# Nanobody mutations against a ribonuclease P protein

The target is the ribonuclease P protein component from Seleniivibrio.

Target sequence: MSESFPKQDRIRTKRDFERVFRQGKKKQGRLVCLHYLYNKEDRTRVGITVSKKVDKRAVVRNLVKRRIREIFRRNRQSFPDCLDIVFRALPACAAAEYGELRDEIISLAADIGYKTTDTFPDKIV

Starting nanobody, numbered sequentially along the chain: QVQLQESGGGLVQAGGSLRLSCAASGSISSEARVGWYRQAPGKQREFVAISYQTNIDYAGSVKGRFTISRDNAKNTVYLQMNSLEPEDTAVYYCNVRYRIDNYWGQGTQVTVSA

Predicted complex (target, then binder):
Amino acid sequence: MSESFPKQDRIRTKRDFERVFRQGKKKQGRLVCLHYLYNKEDRTRVGITVSKKVDKRAVVRNLVKRRIREIFRRNRQSFPDCLDIVFRALPACAAAEYGELRDEIISLAADIGYKTTDTFPDKIV
Amino acid sequence: QVQLQESGGGLVQAGGSLRLSCAASGSISSEARVGWYRQAPGKQREFVAISYQTNIDYAGSVKGRFTISRDNAKNTVYLQMNSLEPEDTAVYYCNVRYRIDNYWGQGTQVTVSA
């Protein structure tokens, strides 16, 4: 329903990025790598990193970030709640078409979710 | 507890059609995101089609050939697959995602021969 992406849904600190990278699981694509870790919040939080290895020009890196944010915002229901997710752009991402990037991100999200090793409340849907 | 069962897979010649069905054992919320994914041998599972409320999206490789639909009264999700190509060969999985819940079927094999 909501397409907003408020600041509380963003991973903003270096400490939080490093925690997800060090402790989280990884789903590797051709264009992007998703790192994720369960959190104790009632919501999923998202961080995006685009290094100079993707493109040295800041305008290109910012465009990649904007595209990833838009894809997440429009497809939030394809991601489980209660996760910290970091999208790490890979070098091929700069040249990718929007639809190609969207399709990969939705595909990677399919296998992200709660595992039997985590406890969730049993709720009748 | 919702359980999902796919059916309708099989062997078909290139250019042919198949209709996949995914029957749910319980109600699927109108707020649930339903979809079809597929996985070919040696490849990652990939997005095929998603339906959420009035929004329907397709992967670029199947757009115009595949149609997702749902019948909430029957708790069933469909995938109509037309103009099938050998590259469409895969196990097709039904998926329902609602809040923290992520449900998968066991999959149904689709094989498209040249």

Every structure and binding outcome here is computed, not measured.

## CDR loops at target Q77, D81 and D103

Binder R33 in CDR1 rests against target Q77 and S78, while binder A59 in CDR2 only grazes target D103. What do R33Q and A59R do?

Result: Predicted affinity increases, and this candidate becomes the running best. The pose shifts, Q33 hydrogen-bonds to both helical partners, and R59 lies against the target aspartate. An amide suits polar neighbours and arginine complements an acid, so either mutation could contribute.

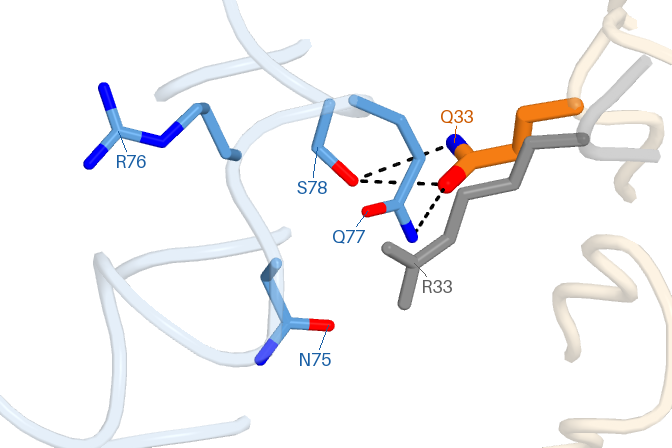
R33Q near target Q77 and S78, with the old side chain gray, the new one orange and target residues blue. Only one of the repeated predictions is pictured each time, with dashes for its possible hydrogen bonds; a bond that most other predictions lack is treated as absent in the text.

In CDR3, binder R99 forms a salt bridge with target D81, and binder Y103 touches target T117. How do R99H and Y103F fare?

Result: The pair is predicted to be tolerated, with no real gain, so the running best stays. H99 hydrogen-bonds to the aspartate, perhaps replacing the salt bridge adequately, while F103 finds no steady partner.

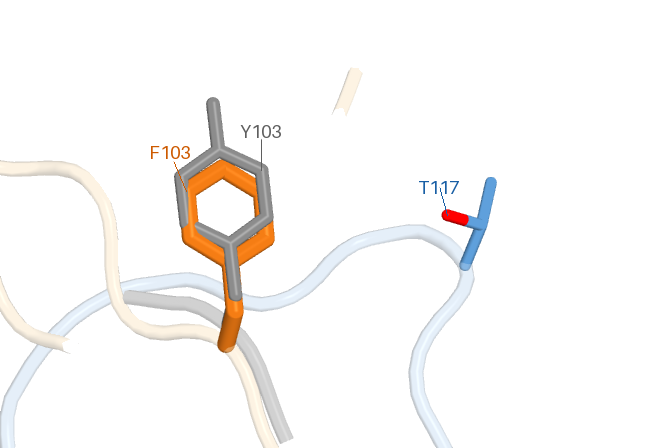
Y103F beside target T117.

Binder Y52 in CDR2 leans on target Q77. What if it and binder Y103, against target T117, become lysines through Y52K and Y103K?

Result: Predicted affinity decreases, and neither mutation is kept. K52 hydrogen-bonds to target N75 and the R74 backbone, and K103 meets target F120. Losing the binder's Q33 bond to target Q77 and its R99 salt bridge may outweigh these gains.

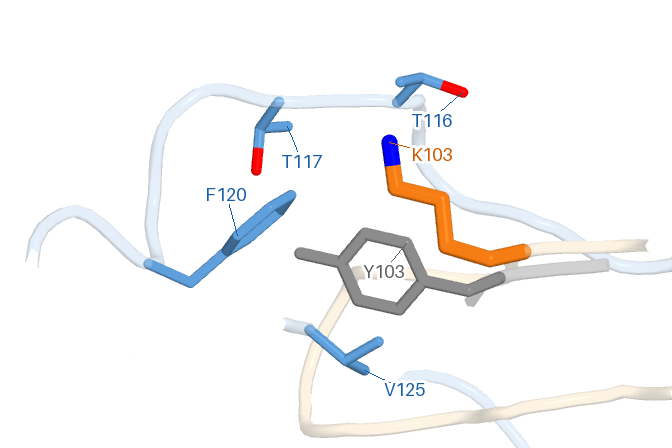
Y103K with target T116, T117, F120 and V125.

Binder R59 and R99 meet target D103 and D81, respectively. What follows from R59S and R99Y?

Result: The candidate is set aside because predicted affinity decreases. Both new residues merely brush the target, suggesting a cost to removing positive side chains from these acidic sites.

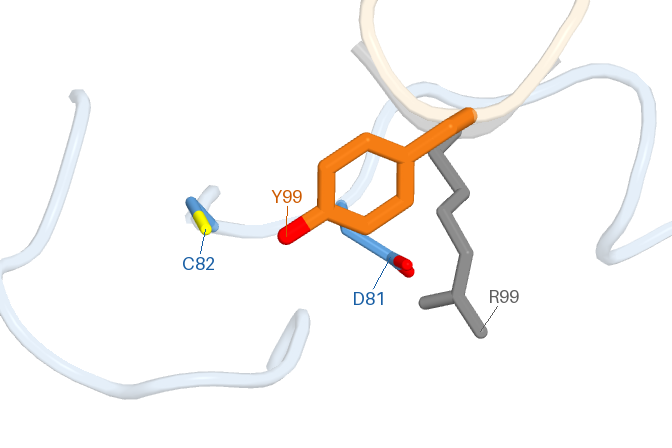
R99Y near target D81 and C82.

## Around target A110 and Y114

Binder G26 in CDR1 has no steady contact, while binder N102 in CDR3 hydrogen-bonds to the target's A110 backbone and touches its Y114. What about G26Y and N102I?

Result: Predicted affinity is essentially unchanged, and the running best stands. Y26 reaches target D122, and I102 forms backbone hydrogen bonds with target Y114 and T116. The loss of the binder's R99 salt bridge may offset them.

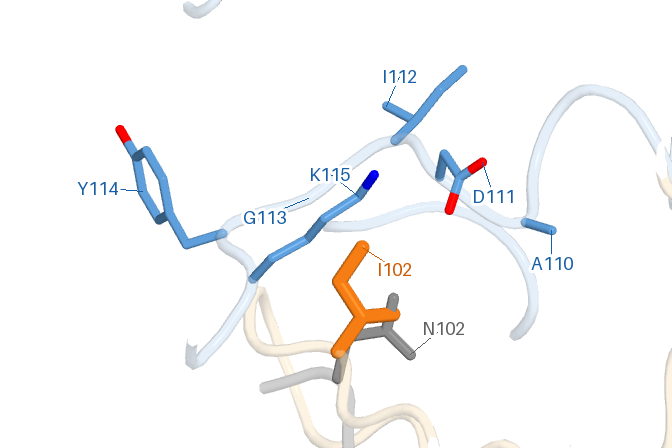
N102I along target A110 to K115.

Binder R97 in CDR3 hydrogen-bonds to the backbone of target S78, A109 and A110, and binder Y52 contacts target Q77. Where do Y52F and R97Y lead?

Result: They are predicted to be severely damaging and are discarded. No reliable pose emerges, so any explanation is tentative, but a rigid tyrosine probably cannot imitate arginine's reach to several backbone carbonyls.

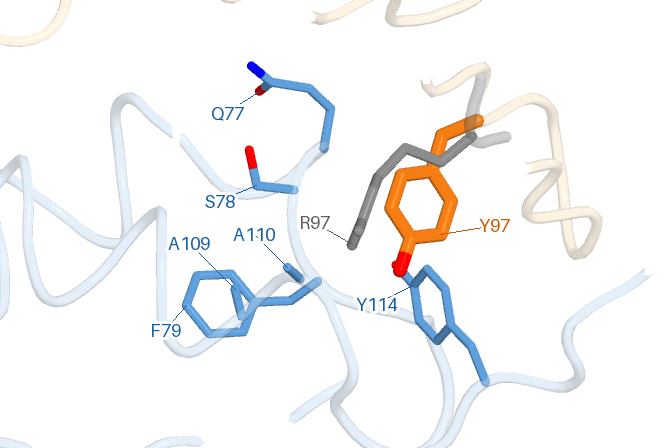
R97Y laid onto the earlier design's pose, near target S78, A109, A110 and Y114.

Binder Q33 hydrogen-bonds to target Q77 and S78, and binder R59 lies against target D103. What happens with Q33K and R59A?

Result: Predicted affinity decreases sharply, leaving the running best in place. K33 touches the same partners without bonding to them, and A59 hardly reaches the aspartate. Both losses plausibly matter, and the binder's R99 salt bridge disappears too.

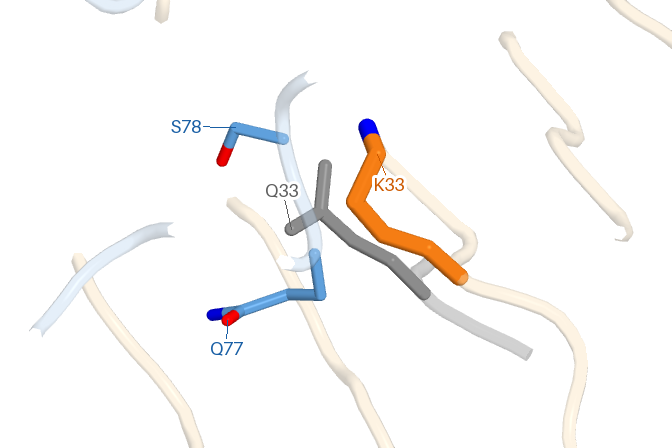
Q33K beside target Q77 and S78.

Binder Q53 in CDR2 has no steady partner, whereas binder R97 bonds to the backbone of target S78, A109 and A110. How do Q53E and R97K compare?

Result: This pair is predicted to be advantageous and joins the running best. E53 also lacks a steady partner. In a shifted pose, K97 keeps the bond to target A110 and rests against target S78 and Y114, while binder framework residue W104 gains a hydrogen bond to target D111. Slimmer lysine may permit a better fit, though the added negative charge could also help.

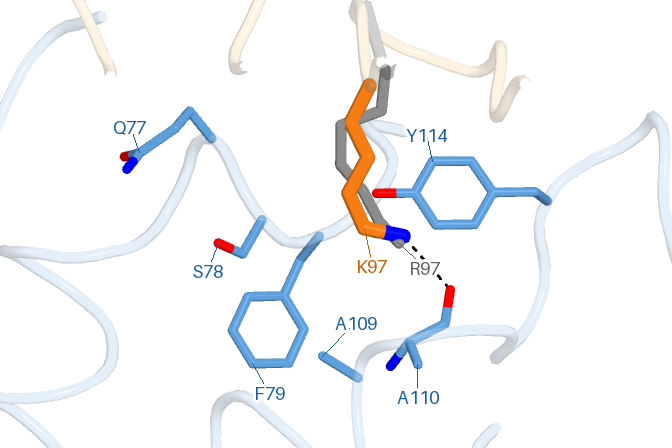
R97K among target S78, A109, A110 and Y114.

In CDR3, binder I100 now touches target K115, and binder N102 hydrogen-bonds to target D111 and the A110 backbone. What comes of I100P and N102Y?

Result: A large decrease in predicted affinity rules the candidate out. P100 meets target Y114, and Y102 bonds to the target's G113 backbone, but binder residues 97 and 102 no longer bond to target A110. Proline's rigidity or tyrosine's bulk may rearrange the loop.

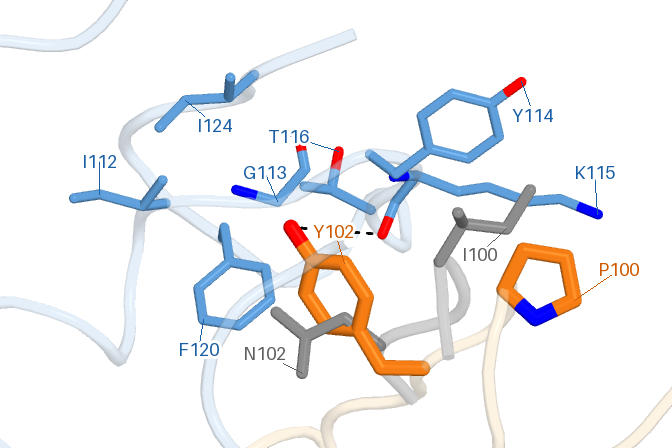
N102Y and I100P near target G113, Y114, K115 and T116.

## CDR contacts from target N75 to R102

Binder Q33 still bonds to target Q77 and S78, while binder R99 now only skims target F79 to D81 and Y114. What do Q33K and R99L bring?

Result: They are predicted to be damaging and are dropped. The pose shifts, with K33 bonding only to the target's Q77 backbone and L99 grazing target Y114. Lisine's amine cannot accept hydrogen bonds as glutamine's amide does, which may contribute.

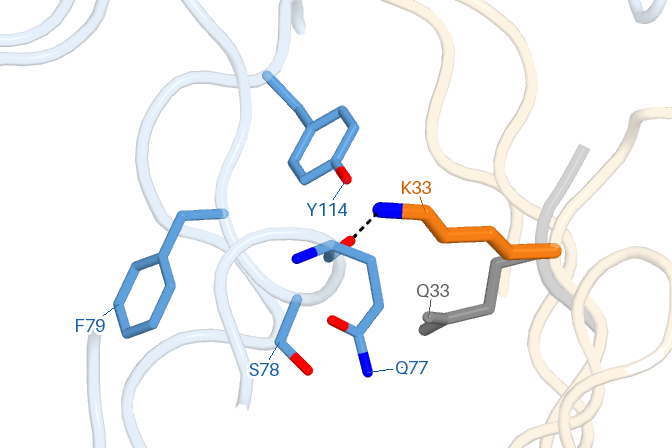
Q33K near target Q77 and S78, with the old binder laid onto the new pose.

Binder Y52 touches target M1 and Q77, and binder I100 touches target K115. What is the effect of Y52E and I100S?

Result: Predicted affinity decreases steeply, and the running best is retained. The complex cannot be modelled with confidence, so contacts offer no explanation.

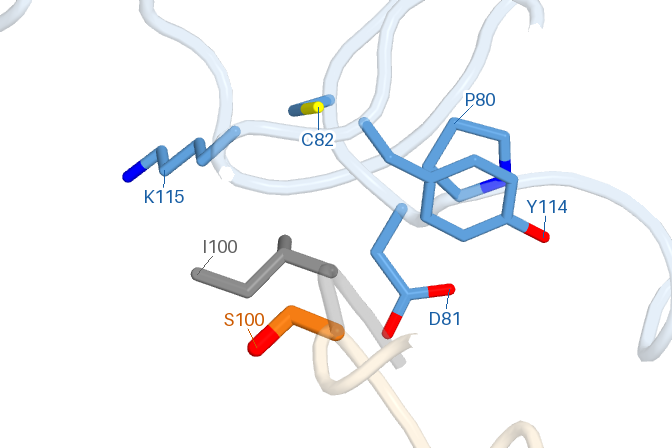
I100S laid onto the earlier design's pose, near target D81, C82, Y114 and K115.

Binder D57 in CDR2 forms a salt bridge with target R102, and binder D101 in CDR3 brushes target Y114 and T116. What about D57T and D101E?

Result: Together they are predicted to be highly damaging and are not adopted. No dependable pose is found. Threonine may be too short to engage the arginine, but the glutamate could equally be responsible.

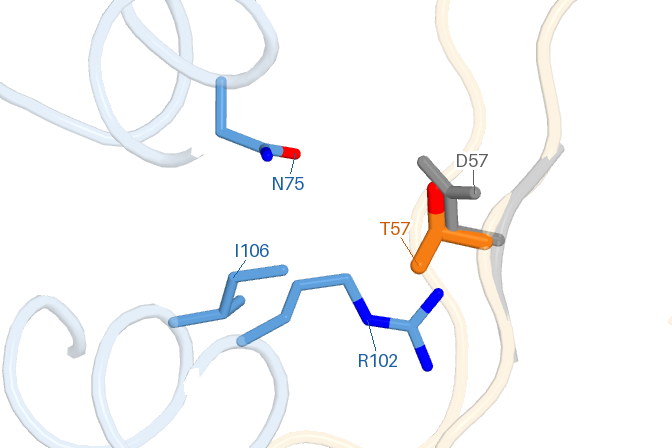
D57T laid onto the earlier design's pose, near target N75, R102 and I106.

Binder Y52 lies against target M1 and Q77, and binder D57 pairs with target R102. How does CDR2 respond to Y52S and D57Q?

Result: Predicted affinity increases, making this the running best. The pose shifts, S52 hydrogen-bonds to target Q77, and Q57 bonds to and rests against target R102, so that salt bridge appears dispensable. Binder E31 gains a backbone bond to target Q77, and binder N55 bonds to target N75 and the R74 backbone, although binder Q33 loses its bond to target Q77. Small serine may let the loop settle closer to the helix.

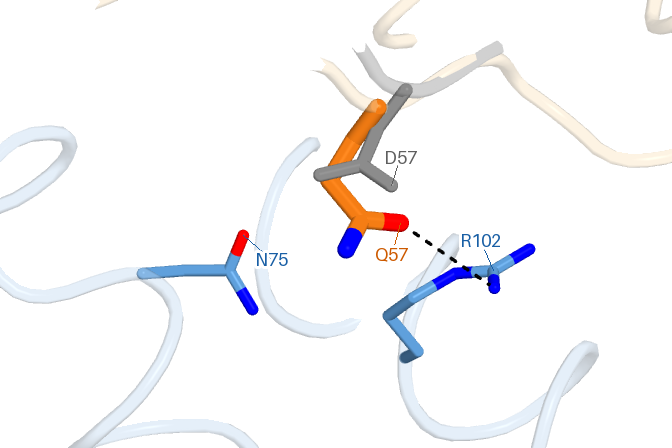
D57Q with target N75 and R102.

## Target D81, D103 and the neighbouring helices

Binder R59 contacts target D103, and binder R99 now lies against target D81, bonded backbone to backbone. What changes with R59I and R99N?

Result: The pair is predicted to be damaging and is left behind. I59 keeps its contact but offers no complementary charge, and N99 scarcely reaches target D81. Binder I100 also leaves target C82, suggesting a looser CDR3.

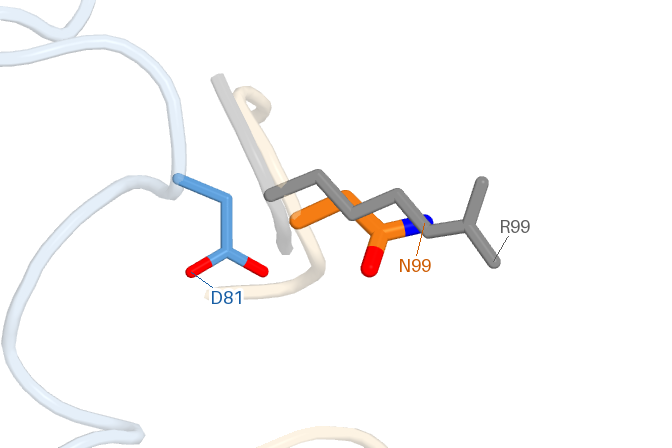
R99N beside target D81.

Binder Q33 touches target Q77 and bonds to the side chain and backbone of target S78, with binder R59 against target D103. What if Q33R and R59A restore the starting residues?

Result: Predicted affinity decreases greatly, so the running best holds. R33 loses target S78, A59 barely meets the aspartate, and the bonds from binder E31 and S52 to target Q77 vanish. Glutamine and arginine, as a pair, seem to support the surrounding network.

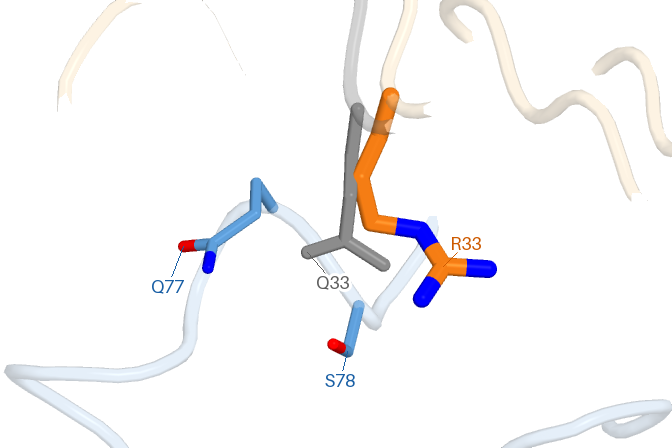
Q33R near target Q77 and S78.

Binder R99 holds target D81, while binder N102 bonds to the target's A110 backbone and touches its Y114. How do R99L and N102L perform?

Result: The candidate is rejected after a large decrease in predicted affinity. In a shifted pose, L102 gains a backbone bond to target Y114 but loses the one to A110, and L99 leaves target D81. Since isoleucine at 102 is tolerated in an earlier candidate, losing the aspartate contact may be the greater cost.

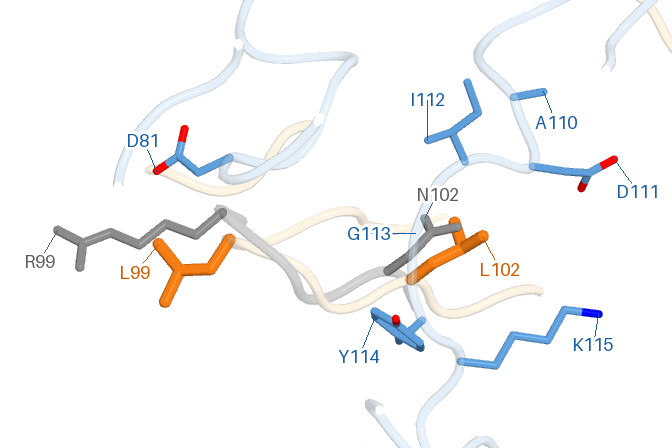
N102L and R99L with target D81 and A110 to K115.

Binder Q33 bonds to target S78, and binder I50 in CDR2 sits against target I106. What happens with Q33L and I50W?

Result: These mutations are predicted to be severely damaging and are not kept. Without a trustworthy pose the cause is uncertain, but leucine has no side-chain hydrogen bonds to offer, and tryptophan may crowd the helix.

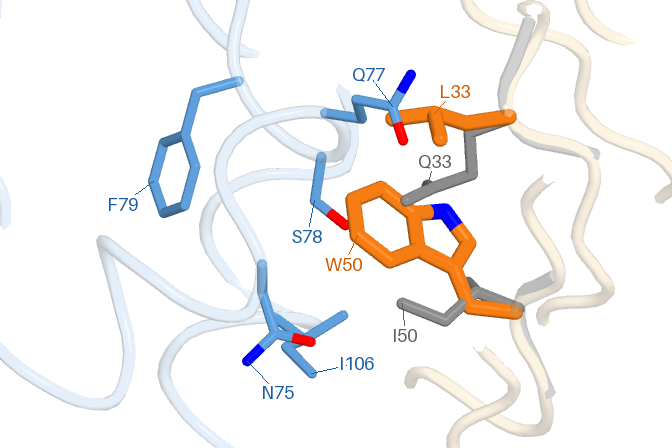
Q33L and I50W laid onto the earlier design's pose, near target Q77, S78 and I106.

## The whole interface

The overall best design carries R33Q, Y52S, Q53E, D57Q, A59R and R97K. Its interface is modelled confidently, and its predicted affinity is far above that of the start.

Final sequence: QVQLQESGGGLVQAGGSLRLSCAASGSISSEAQVGWYRQAPGKQREFVAISSETNIQYRGSVKGRFTISRDNAKNTVYLQMNSLEPEDTAVYYCNVKYRIDNYWGQGTQVTVSA

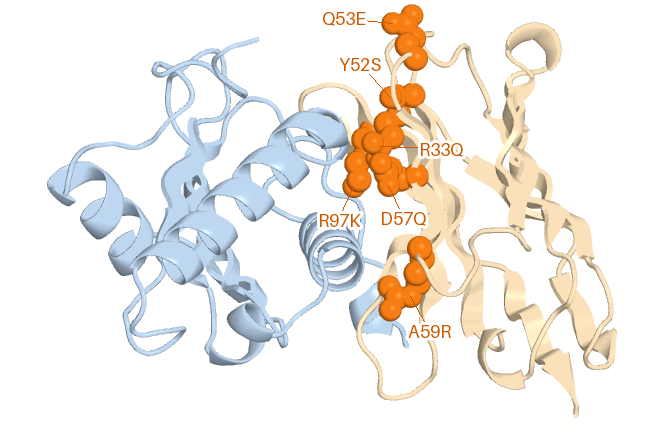
The final complex, with the target pale blue, the binder pale orange and side chains that differ from the start as orange spheres.

What does this target want? Mutations come in pairs here, so individual preferences are inferences. At the target helix from R74 to S78, the predictions favor neutral hydrogen-bonding side chains: binder Q33, S52 and N55. At the helix from target R102 to A110, they favor binder Q57 against the arginine, R59 against target D103 and modestly sized, hydrophobic I50 against target I106. The binder's framework contributes too, with F47, Y37 and W104 lying on this helix and R45 salt-bridging target D111.

In the binder's CDR3, the predictions favor flexible, positive K97 and polar N102 at the target's A110 backbone, I100 against target C82, and a side chain at 99 able to engage target D81, such as arginine or perhaps histidine.

They argue against binder lysine, arginine or leucine at 33, charge at 52, large aromatics at 50 or 97, proline at 100 and uncharged replacements at 59. They also disfavor gaining peripheral contacts at the expense of the central hydrogen bonds.